Substitutions in a nanobody modelled against FliS

The target was the flagellar secretion chaperone FliS from Bacillota.

Target sequence: MAANNPYAQYQQNAILNAKPEQLVTLLYNGAVKYTKQADMALEKKDLQAAHNAMVQVQDIITYLQATLNMDYEVSEQLDSLYEYVYNQLLQANLKKDPAILAQVLKIIEELRDTWTEALTKQAGGVQAGVGEADGGTNAG

Starting nanobody, numbered sequentially rather than by an antibody scheme: QVQLVESGGGLVQAEGSLRLSCLVSGDVFNILSEGWYRQAPGKQREFVARILGDGTEHYADSVRGRFTISKDNSKKTLYLQMGSLQPEDTAVYYCRLIYNRSYWGQGTQVTVSS

Computed backbone of the complex, before any changes:
Amino acid sequence: MAANNPYAQYQQNAILNAKPEQLVTLLYNGAVKYTKQADMALEKKDLQAAHNAMVQVQDIITYLQATLNMDYEVSEQLDSLYEYVYNQLLQANLKKDPAILAQVLKIIEELRDTWTEALTKQAGGVQAGVGEADGGTNAG
Amino acid sequence: QVQLVESGGGLVQAEGSLRLSCLVSGDVFNILSEGWYRQAPGKQREFVARILGDGTEHYADSVRGRFTISKDNSKKTLYLQMGSLQPEDTAVYYCRLIYNRSYWGQGTQVTVSS
């Protein structure tokens, strides 16, 4: 089933041995990166580059949304948040509106920071066995 | 353009069964996720079941063991086999496909009478 992952072919070196939590970290970092690139492109009035960058963010958000483990209650809240982020990117792109894009960036940065903090608390030694025993699903 | 058309809804008595179908048309490839949601009157739309591109299935707790999701790629059709239906399963059922964004069908009504 690796052929159905849209990132498998061009991200192969980064994800061949990546654990599920490392993949989520890579995706959040990419989403932040491309959102910042879209903001810079809007400042330069390079509308094609802004469009391309916003679409890259939407692709990442769509993948995160599609692969949520719905066994967790928080995943329905994350599904709704990812849908909101996708739609705000659509509006930012249609209007070329940097204010909407700035709001999107803030949301994505908070998601990344929250995820990173959760991983750091697990890696702090108290949680060494617990995360692995629960199957390692993306709850984000 | 991608279109999703649900069918198979209807009126059924409690403890009965229905099979929903969702025909996917349009140029799609490498589908990430296909699934079913439902919305009862006055309630928010809720997750029912999905199948990922790698075949992994996921079910809401309220339907686990009673509903089965499946797909037939040659017919471009997603199915939901619903068994042991109860009145609280009454809702409009929506097919959802995630390919390059989320796409939704128009829904099919399922009504379960006591």
């Amino acid at each position: 089933m690796a052929a159905n992952n849209p990132y498998a072919q061009y991200q192969q070196n980064a994800i061949l041995n990546a654990k599920p939590e490392q993949l989520v970290t890579l995706l959040y970092n990419g989403a932040v990166k491309y959102t910042k690139q879209a903001d810079m492109a809007l400042e330069k009035k390079d509308l094609q580059a802004a469009h391309n960058a916003m679409v890259q963010v939407q692709d990442i958000i769509t993948y995160l949304q599609a692969t949520l483990n719905m066994d967790y209650e928080v995943s329905e809240q994350l599904d709704s948040l990812y849908e909101y982020v996708y739609n705000q990117l659509l509006q930012a792109n249609l209007k070329k509106d940097p204010a909407i894009l700035a709001q999107v960036l803030k949301i994505i940065e908070e998601l990344r920071d929250t995820w990173t903090e959760a991983l750091t608390k697990q890696a702090g030694g108290v949680q060494a066995g617990v995360g692995e025993a629960d199957g390692g699903t993306n709850a984000g | 353009q991608v279109q999703l058309v649900e069918s198979g809804g209807g009126l059924v008595q409690a403890e009965g069964s229905l099979r929903l179908s969702c025909l996917v048309s349009g140029d799609v490839f490498n589908i990430l996720s296909e699934g079913w949601y439902r919305q009862a009157p006055g309630k928010q739309r809720e997750f029912v079941a999905r199948i990922l591109g790698d075949g992994t299935e996921h079910y809401a707790d309220s339907v686990r063991g009673r509903f089965t999701i499946s797909k037939d790629n040659s017919k471009k059709t997603l199915y939901l086999q619903m068994g042991s239906l109860q009145p609280e399963d009454t809702a409009v059922y929506y097919c959802r496909l995630i390919y390059n964004r989320s796409y939704w069908g128009q829904g099919t009504q399922v009504t379960v009478s006591s």

All structures and effects described here were predicted by computation, not measured.

The first round combined p.Ser33Arg/p.Arg101Tyr. The nanobody's Ser33, in CDR1, had rested on target Ala66, and its Arg101, in CDR3, on target Tyr86. Predicted affinity decreased sharply, and the starting design remained the parent sequence. No reliable pose emerged. Arginine may have been too bulky beside Ala66, but the two effects could not be separated.

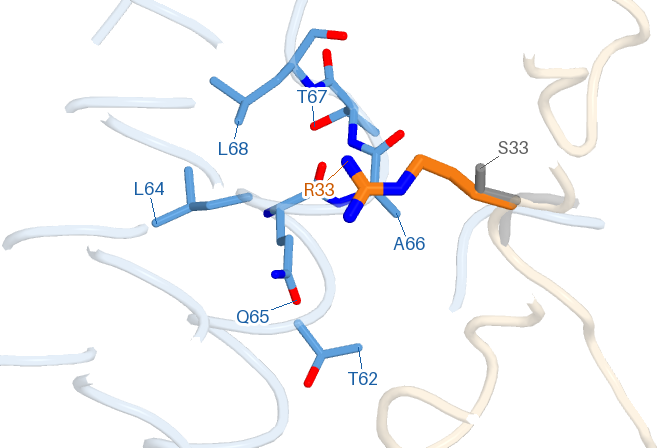
The p.Ser33Arg variant laid onto the earlier pose near target Gln65, Ala66 and Thr67, with the old side chain gray, the new one orange and target residues blue. Here and below, any dashes link polar atoms that lie close in one sampled model; a bond that most other predictions lack is treated as absent in the text.

Next, p.Arg96Tyr replaced a CDR3 arginine that formed salt bridges with target Asp79 and Glu83. Computed binding went down steeply. The variant could not be placed with confidence, plausibly because a neutral ring could not supply the charge that complemented these two helical carboxylates.

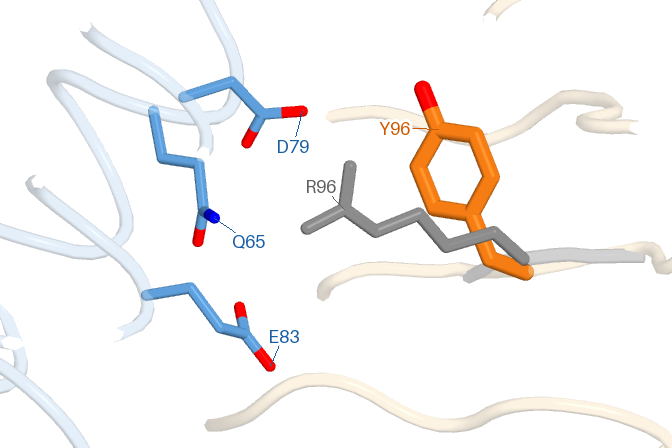
The p.Arg96Tyr variant laid onto the earlier pose beside target Gln65, Asp79 and Glu83.

In CDR2, p.Arg50Tyr changed a residue that hydrogen-bonded to the backbone of target Ala66 and lay against Met70. This variant ranked far lower, and its docking was uncertain. A rigid tyrosine probably could not reproduce the reach and hydrogen-bond donors of arginine.

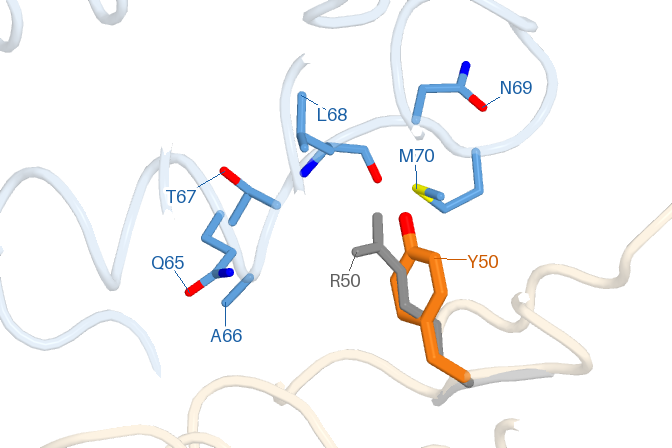
The p.Arg50Tyr variant overlaid on the earlier pose near target Ala66, Leu68 and Met70.

Round four tested p.His58Tyr, also in CDR2, where histidine had touched target Met70 and hydrogen-bonded to its backbone. The modelled interaction got much stronger, and this became the parent sequence. Tyrosine gave up that hydrogen bond but lay along Asn69, Met70 and Asp71 in a target loop. Nanobody Ser33 also gained a hydrogen bond to the backbone of target Ala66, and nanobody Arg50 settled against the same alanine. Broader coverage of the loop likely outweighed the lost bond.

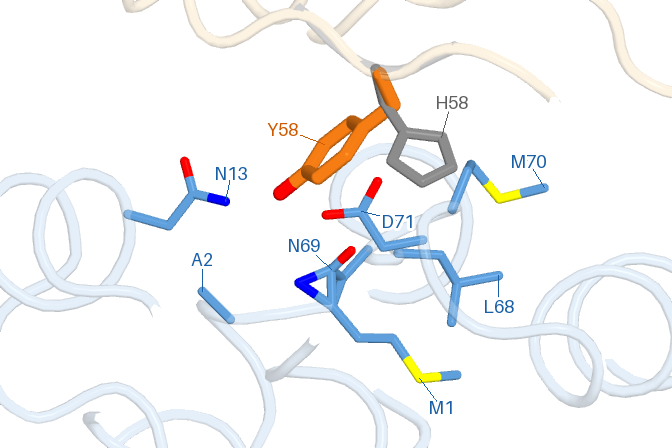
The p.His58Tyr site with target Asn69, Met70 and Asp71, the old nanobody laid onto the new pose.

On that background, p.Arg50Gln replaced an arginine that now bonded to the target backbone at Gln65, Ala66 and Leu68 and touched Ala66 and Met70. It was computed to be highly unfavorable and gave no dependable pose. Glutamine can donate hydrogen bonds too, so arginine's length or charge probably mattered.

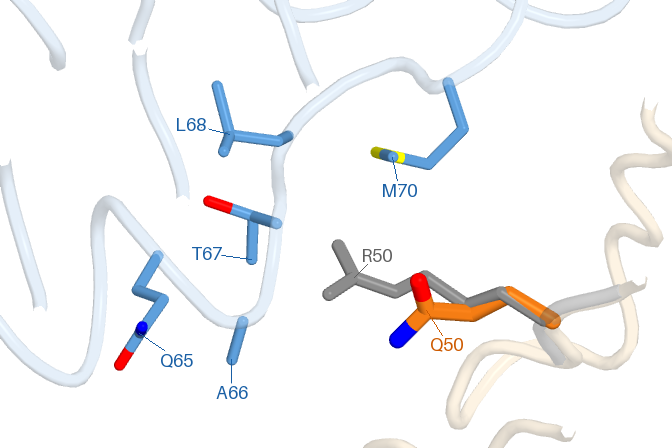
The p.Arg50Gln variant laid onto the earlier pose near target Gln65, Ala66, Leu68 and Met70.

Round six paired p.Tyr99Asn/p.Ser102Leu in CDR3. Tyr99 had only grazed target Thr62, and Ser102 had brushed target Gln65 and Glu83. Predicted affinity increased, and both substitutions joined Tyr58 in the parent sequence. Asn99 bonded through its backbone to target Thr62, while Leu102 nestled among target Gln65, Glu83 and Tyr86, with a backbone hydrogen bond to that tyrosine. Elsewhere in the nanobody, Arg50 gained a salt bridge to target Asp79, Arg96 recovered its bridge to target Glu83, and Ile98 reached target Thr62. In exchange, nanobody Phe47 lost a backbone hydrogen bond to target Glu76, and nanobody Arg50 and Arg101 lost packing against target Ala66 and Tyr86, respectively. CDR3 seemed better seated, although neither substitution was tested alone.

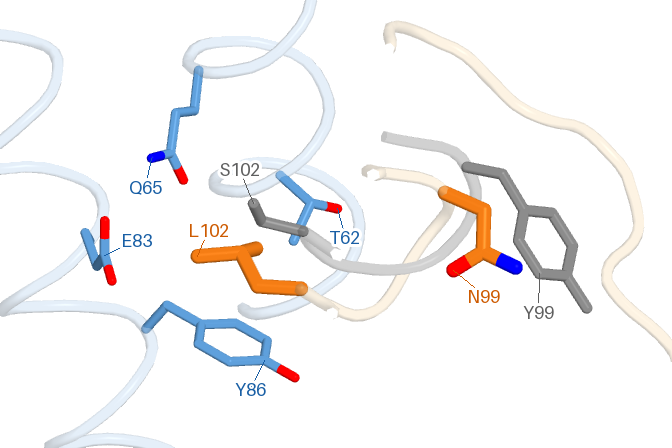
The p.Tyr99Asn/p.Ser102Leu pair with target Thr62, Gln65, Glu83 and Tyr86.

With p.Tyr58Gln, the ring lying along target Asn69, Met70 and Asp71 gave way to a flexible amide. Computed binding fell a long way. Of those contacts, glutamine kept only Met70. Nanobody Arg50 gained a bond to the backbone of target Leu68 but lost its bridge to Asp79, and nanobody Arg96 lost target Glu83. The loop appeared to prefer a broad, flat partner.

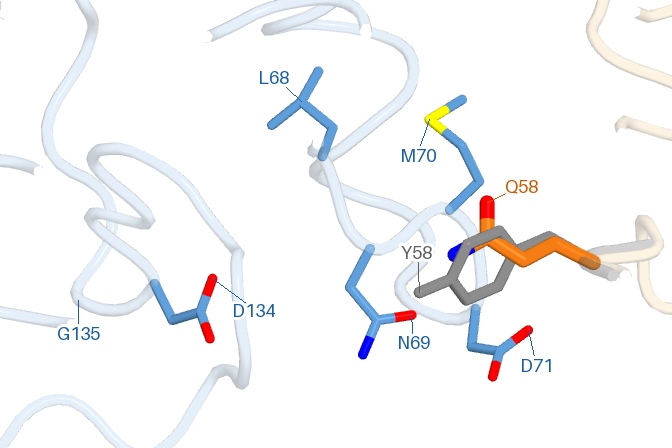
The p.Tyr58Gln substitution beside target Asn69, Met70 and Asp71.

Then came p.Leu102His, at the leucine seated among target Gln65, Glu83 and Tyr86. The modelled interaction became much weaker. Histidine hydrogen-bonded to target Thr62 and touched Thr62 and Tyr86, leaving Gln65 and Glu83. Nanobody Arg96 lost its bridge to target Asp79, and nanobody Ile98 lost target Thr62 and Gln65. The polar ring probably fitted differently enough to unsettle its neighbors.

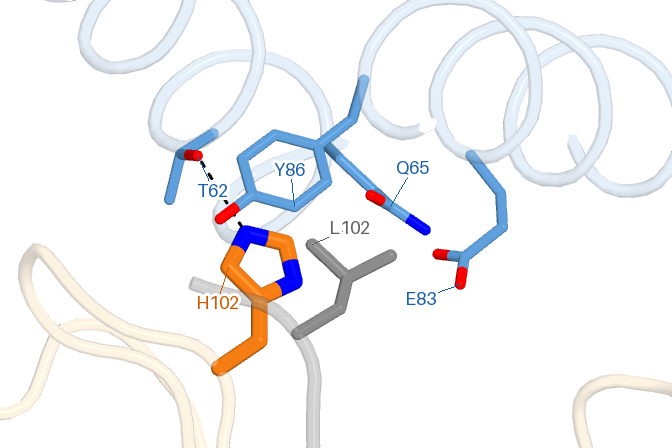
The p.Leu102His substitution among target Thr62, Gln65, Glu83 and Tyr86.

Round nine introduced p.Arg50Phe/p.Leu102Gln. Arg50 had engaged the target's Gln65 and Ala66 backbone, Met70 and Asp79, while Leu102 had covered target Gln65, Glu83 and Tyr86. The pair ranked far lower and yielded no trustworthy pose. Judging by earlier rounds, losing Arg50 might have sufficed, but glutamine's share remained unknown.

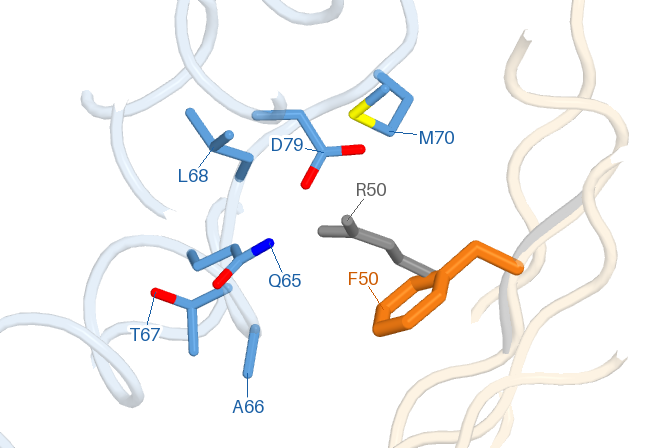
The p.Arg50Phe site laid onto the earlier pose near target Gln65, Ala66, Met70 and Asp79.

Both substitutions in p.Thr56Pro/p.Tyr58Leu lay in CDR2. Thr56 had no persistent target contact, whereas Tyr58 spanned target Asn69 to Asp71. Predicted affinity decreased greatly. Pro56 likewise found no steady partner, and Leu58 touched target Asn69 and Met70 but missed Asp71. Nanobody Phe47 lost target Glu76, and nanobody Arg50 lost target Met70 and its bond to the Gln65 backbone. Leucine may have been an inadequate stand-in for the ring, though proline could also have strained CDR2.

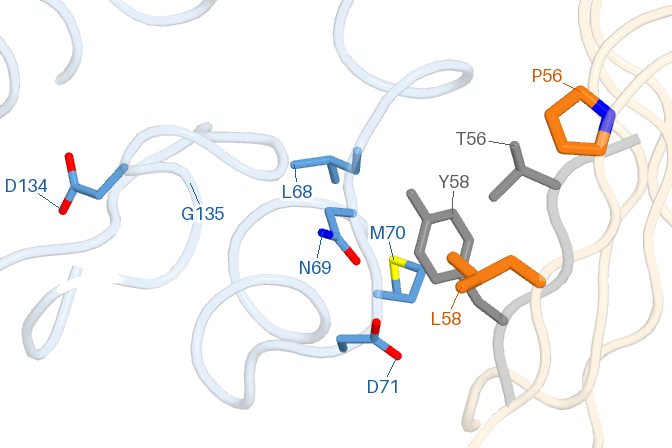
The p.Thr56Pro/p.Tyr58Leu pair with target Asn69, Met70 and Asp71.

The next round swapped isomers with p.Leu32Ile/p.Ile98Leu. Leu32 in CDR1 had leaned on target Tyr63 and Ala66, and Ile98 in CDR3 on target Thr62, Gln65 and Ala66. The combination was computed to be very unfavorable, and its binding geometry was unresolved. Since size and hydrophobicity were conserved, branching probably mattered at one or both positions.

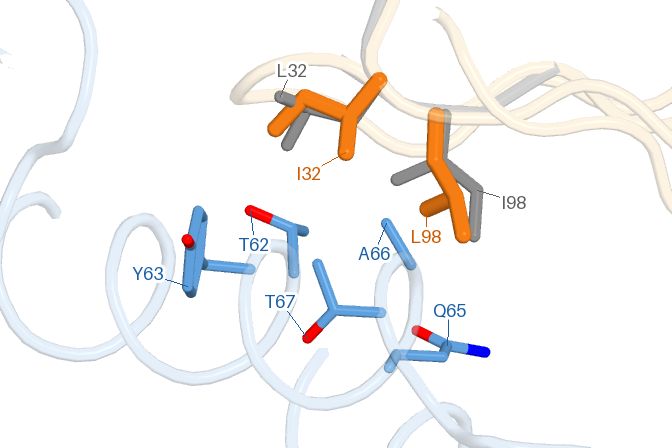
The p.Leu32Ile/p.Ile98Leu pair near target Thr62, Tyr63, Gln65 and Ala66.

In round twelve, p.Arg101Met altered a residue that only skimmed target Gln58, Thr62, Tyr86 and Leu90. Computed binding went down. Methionine still brushed the first three, and nanobody Arg96 lost its bridge to target Glu83. These small differences did not clearly explain the result.

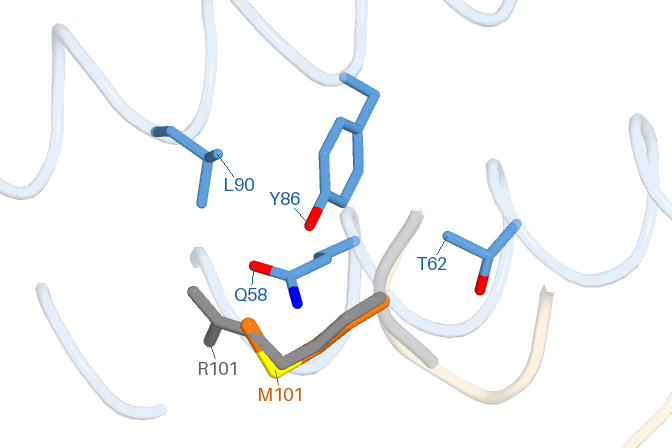
The p.Arg101Met substitution with target Gln58, Thr62, Tyr86 and Leu90.

Also in CDR3, p.Arg96Asn/p.Asn100Tyr changed the arginine bridging target Asp79 and Glu83 and an asparagine whose backbone bonded to target Gln58. The modelled interaction weakened severely. Asn96 made no lasting contact, and Tyr100 merely grazed target Asp59, Thr62 and Tyr86. Lost charge pairing was a likely cause, as in round two, although the missing backbone bond may have contributed.

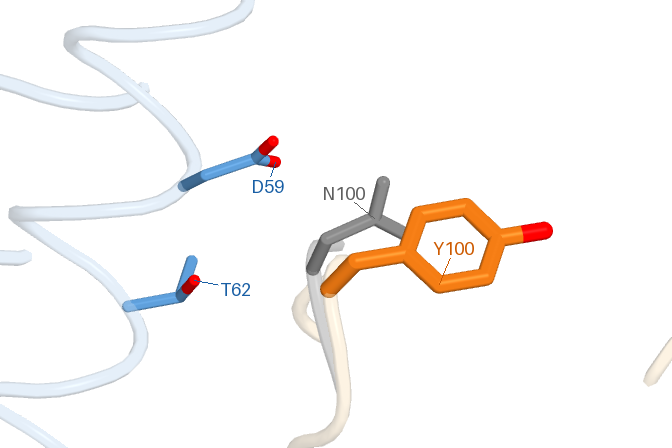
The p.Asn100Tyr site beside target Asp59 and Thr62.

The substitution p.Leu102Glu put a carboxylate where leucine had met target Gln65, Glu83 and Tyr86. Predicted affinity dropped sharply. Glutamate hydrogen-bonded to Gln65 and still touched the other two, but brought its negative charge close to Glu83. Nanobody Arg96 lost its bridge to that residue, and nanobody Asn100 its bond to target Gln58. Repulsion probably compounded the cost of a polar group here, which histidine had already suggested.

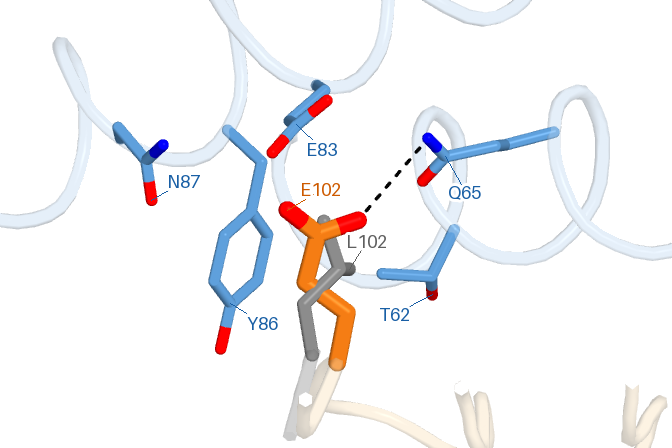
The p.Leu102Glu substitution among target Gln65, Glu83 and Tyr86.

Round fifteen, p.Tyr58His, restored the original residue in place of the tyrosine covering target Asn69, Met70 and Asp71. It ranked lower. Histidine kept Asn69 and Met70 but not Asp71. The penalty was milder than with glutamine, consistent with a smaller aromatic ring doing part of tyrosine's job.

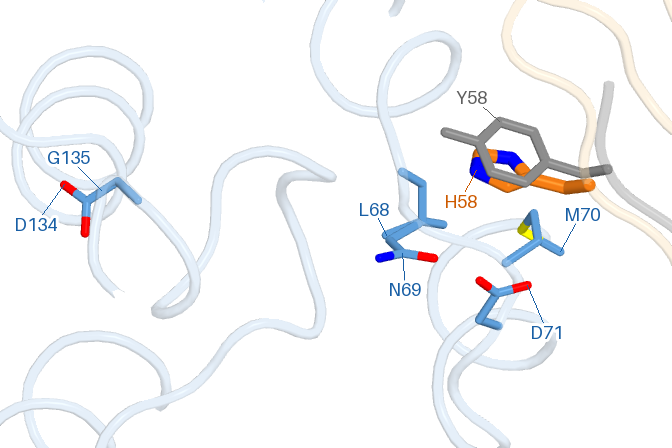
The p.Tyr58His substitution alongside target Asn69, Met70 and Asp71.

With p.Ile98Gln, an amide replaced the hydrocarbon resting on target Thr62, Gln65 and Ala66. Computed binding was essentially unchanged, and the parent sequence kept isoleucine. Glutamine preserved all of that packing and added hydrogen bonds to Gln65 and to the backbone of Thr62 and Ala66, while nanobody Arg96 lost its bridge to target Glu83. The new bonds may only have repaid that loss and the cost of burying an amide.

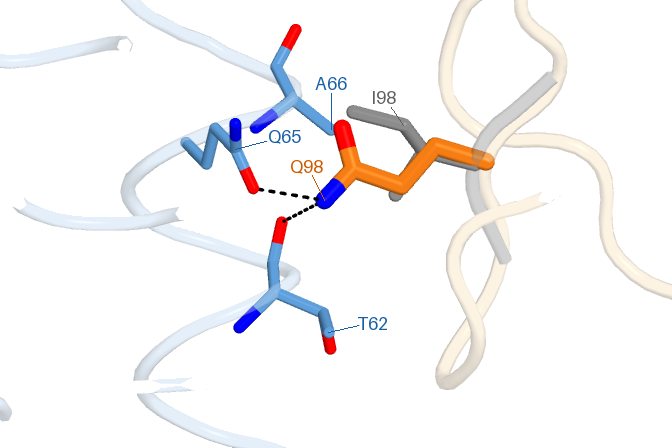
The p.Ile98Gln substitution against target Thr62, Gln65 and Ala66.

Next, p.Arg50Asn/p.Ile98Leu changed that same isoleucine along with the arginine holding target Met70, Asp79 and the Gln65 and Ala66 backbone. The pair was computed to be strongly unfavorable. Leu98 retained isoleucine's contacts, but Asn50 scarcely reached Met70. The pose moved, and nanobody Arg96 and Asn100 lost their links to target Glu83 and Gln58, respectively. The contacts pointed toward position 50 without clearing leucine.

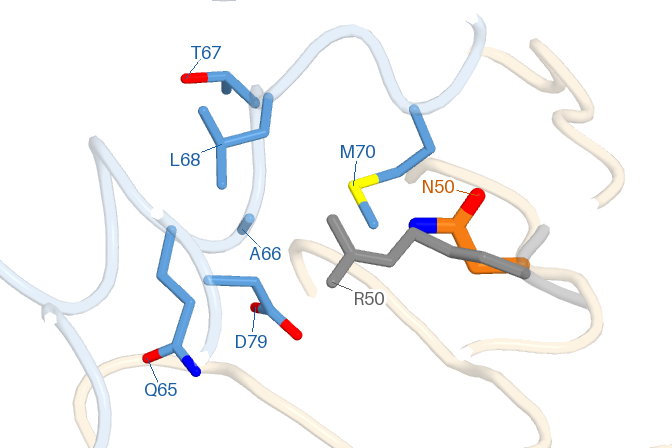
The p.Arg50Asn site with target Gln65, Ala66, Met70 and Asp79.

Round eighteen tried p.Arg101Leu at the arginine lightly touching target Gln58, Thr62, Tyr86 and Leu90. The modelled interaction got much weaker. Leucine brushed only Thr62 and Tyr86, and the nanobody shifted on the target. Together with the methionine result, this suggested that a long, charged side chain helped maintain the pose, though the contacts did not show how.

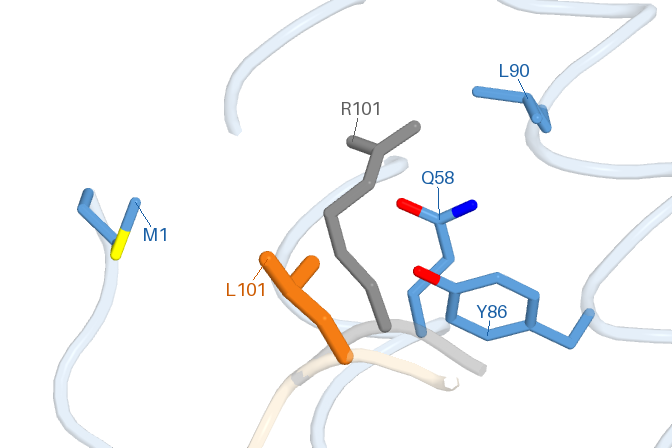
The p.Arg101Leu substitution near target Gln58, Tyr86 and Leu90.

The best design overall was therefore the parent sequence from round six, carrying p.His58Tyr/p.Tyr99Asn/p.Ser102Leu. It ranked far higher than the starting nanobody, and its interface was predicted with confidence.

Final sequence: QVQLVESGGGLVQAEGSLRLSCLVSGDVFNILSEGWYRQAPGKQREFVARILGDGTEYYADSVRGRFTISKDNSKKTLYLQMGSLQPEDTAVYYCRLINNRLYWGQGTQVTVSS

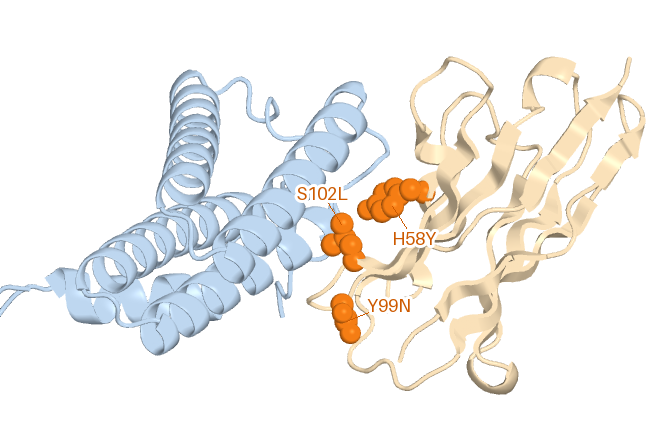
The whole final complex, with FliS pale blue, the nanobody pale orange and the p.His58Tyr/p.Tyr99Asn/p.Ser102Leu side chains as orange spheres.

Against FliS, the predictions favored positive charge facing the target's acidic residues. Nanobody Arg50 paired with target Asp79 while bonding to the Gln65 and Ala66 backbone, and nanobody Arg96 bridged target Asp79 and Glu83. The framework, never varied here, also took part: Arg45 and Trp104 met target Glu83, Tyr37 met target Asp79, Arg64 met target Asp71, and Phe47 lay on target Met70 and Glu76.

Around those charges, the predictions favored close packing by the nanobody: tyrosine at 58 across the target's Asn69 to Asp71 loop, and leucine at 102 against target Tyr86, adopted together with Asn99. Nanobody Leu32, Ser33 and Ile98 covered the helix around target Ala66, with glutamine tolerated at 98, while the backbone of nanobody residues 99 and 100 bonded to target Thr62 and Gln58. The changes to avoid were replacing Arg50 or Arg96, shrinking Tyr58, putting a polar or acidic group at 102, and exchanging Arg101 for a hydrophobic residue, however peripheral its contacts looked.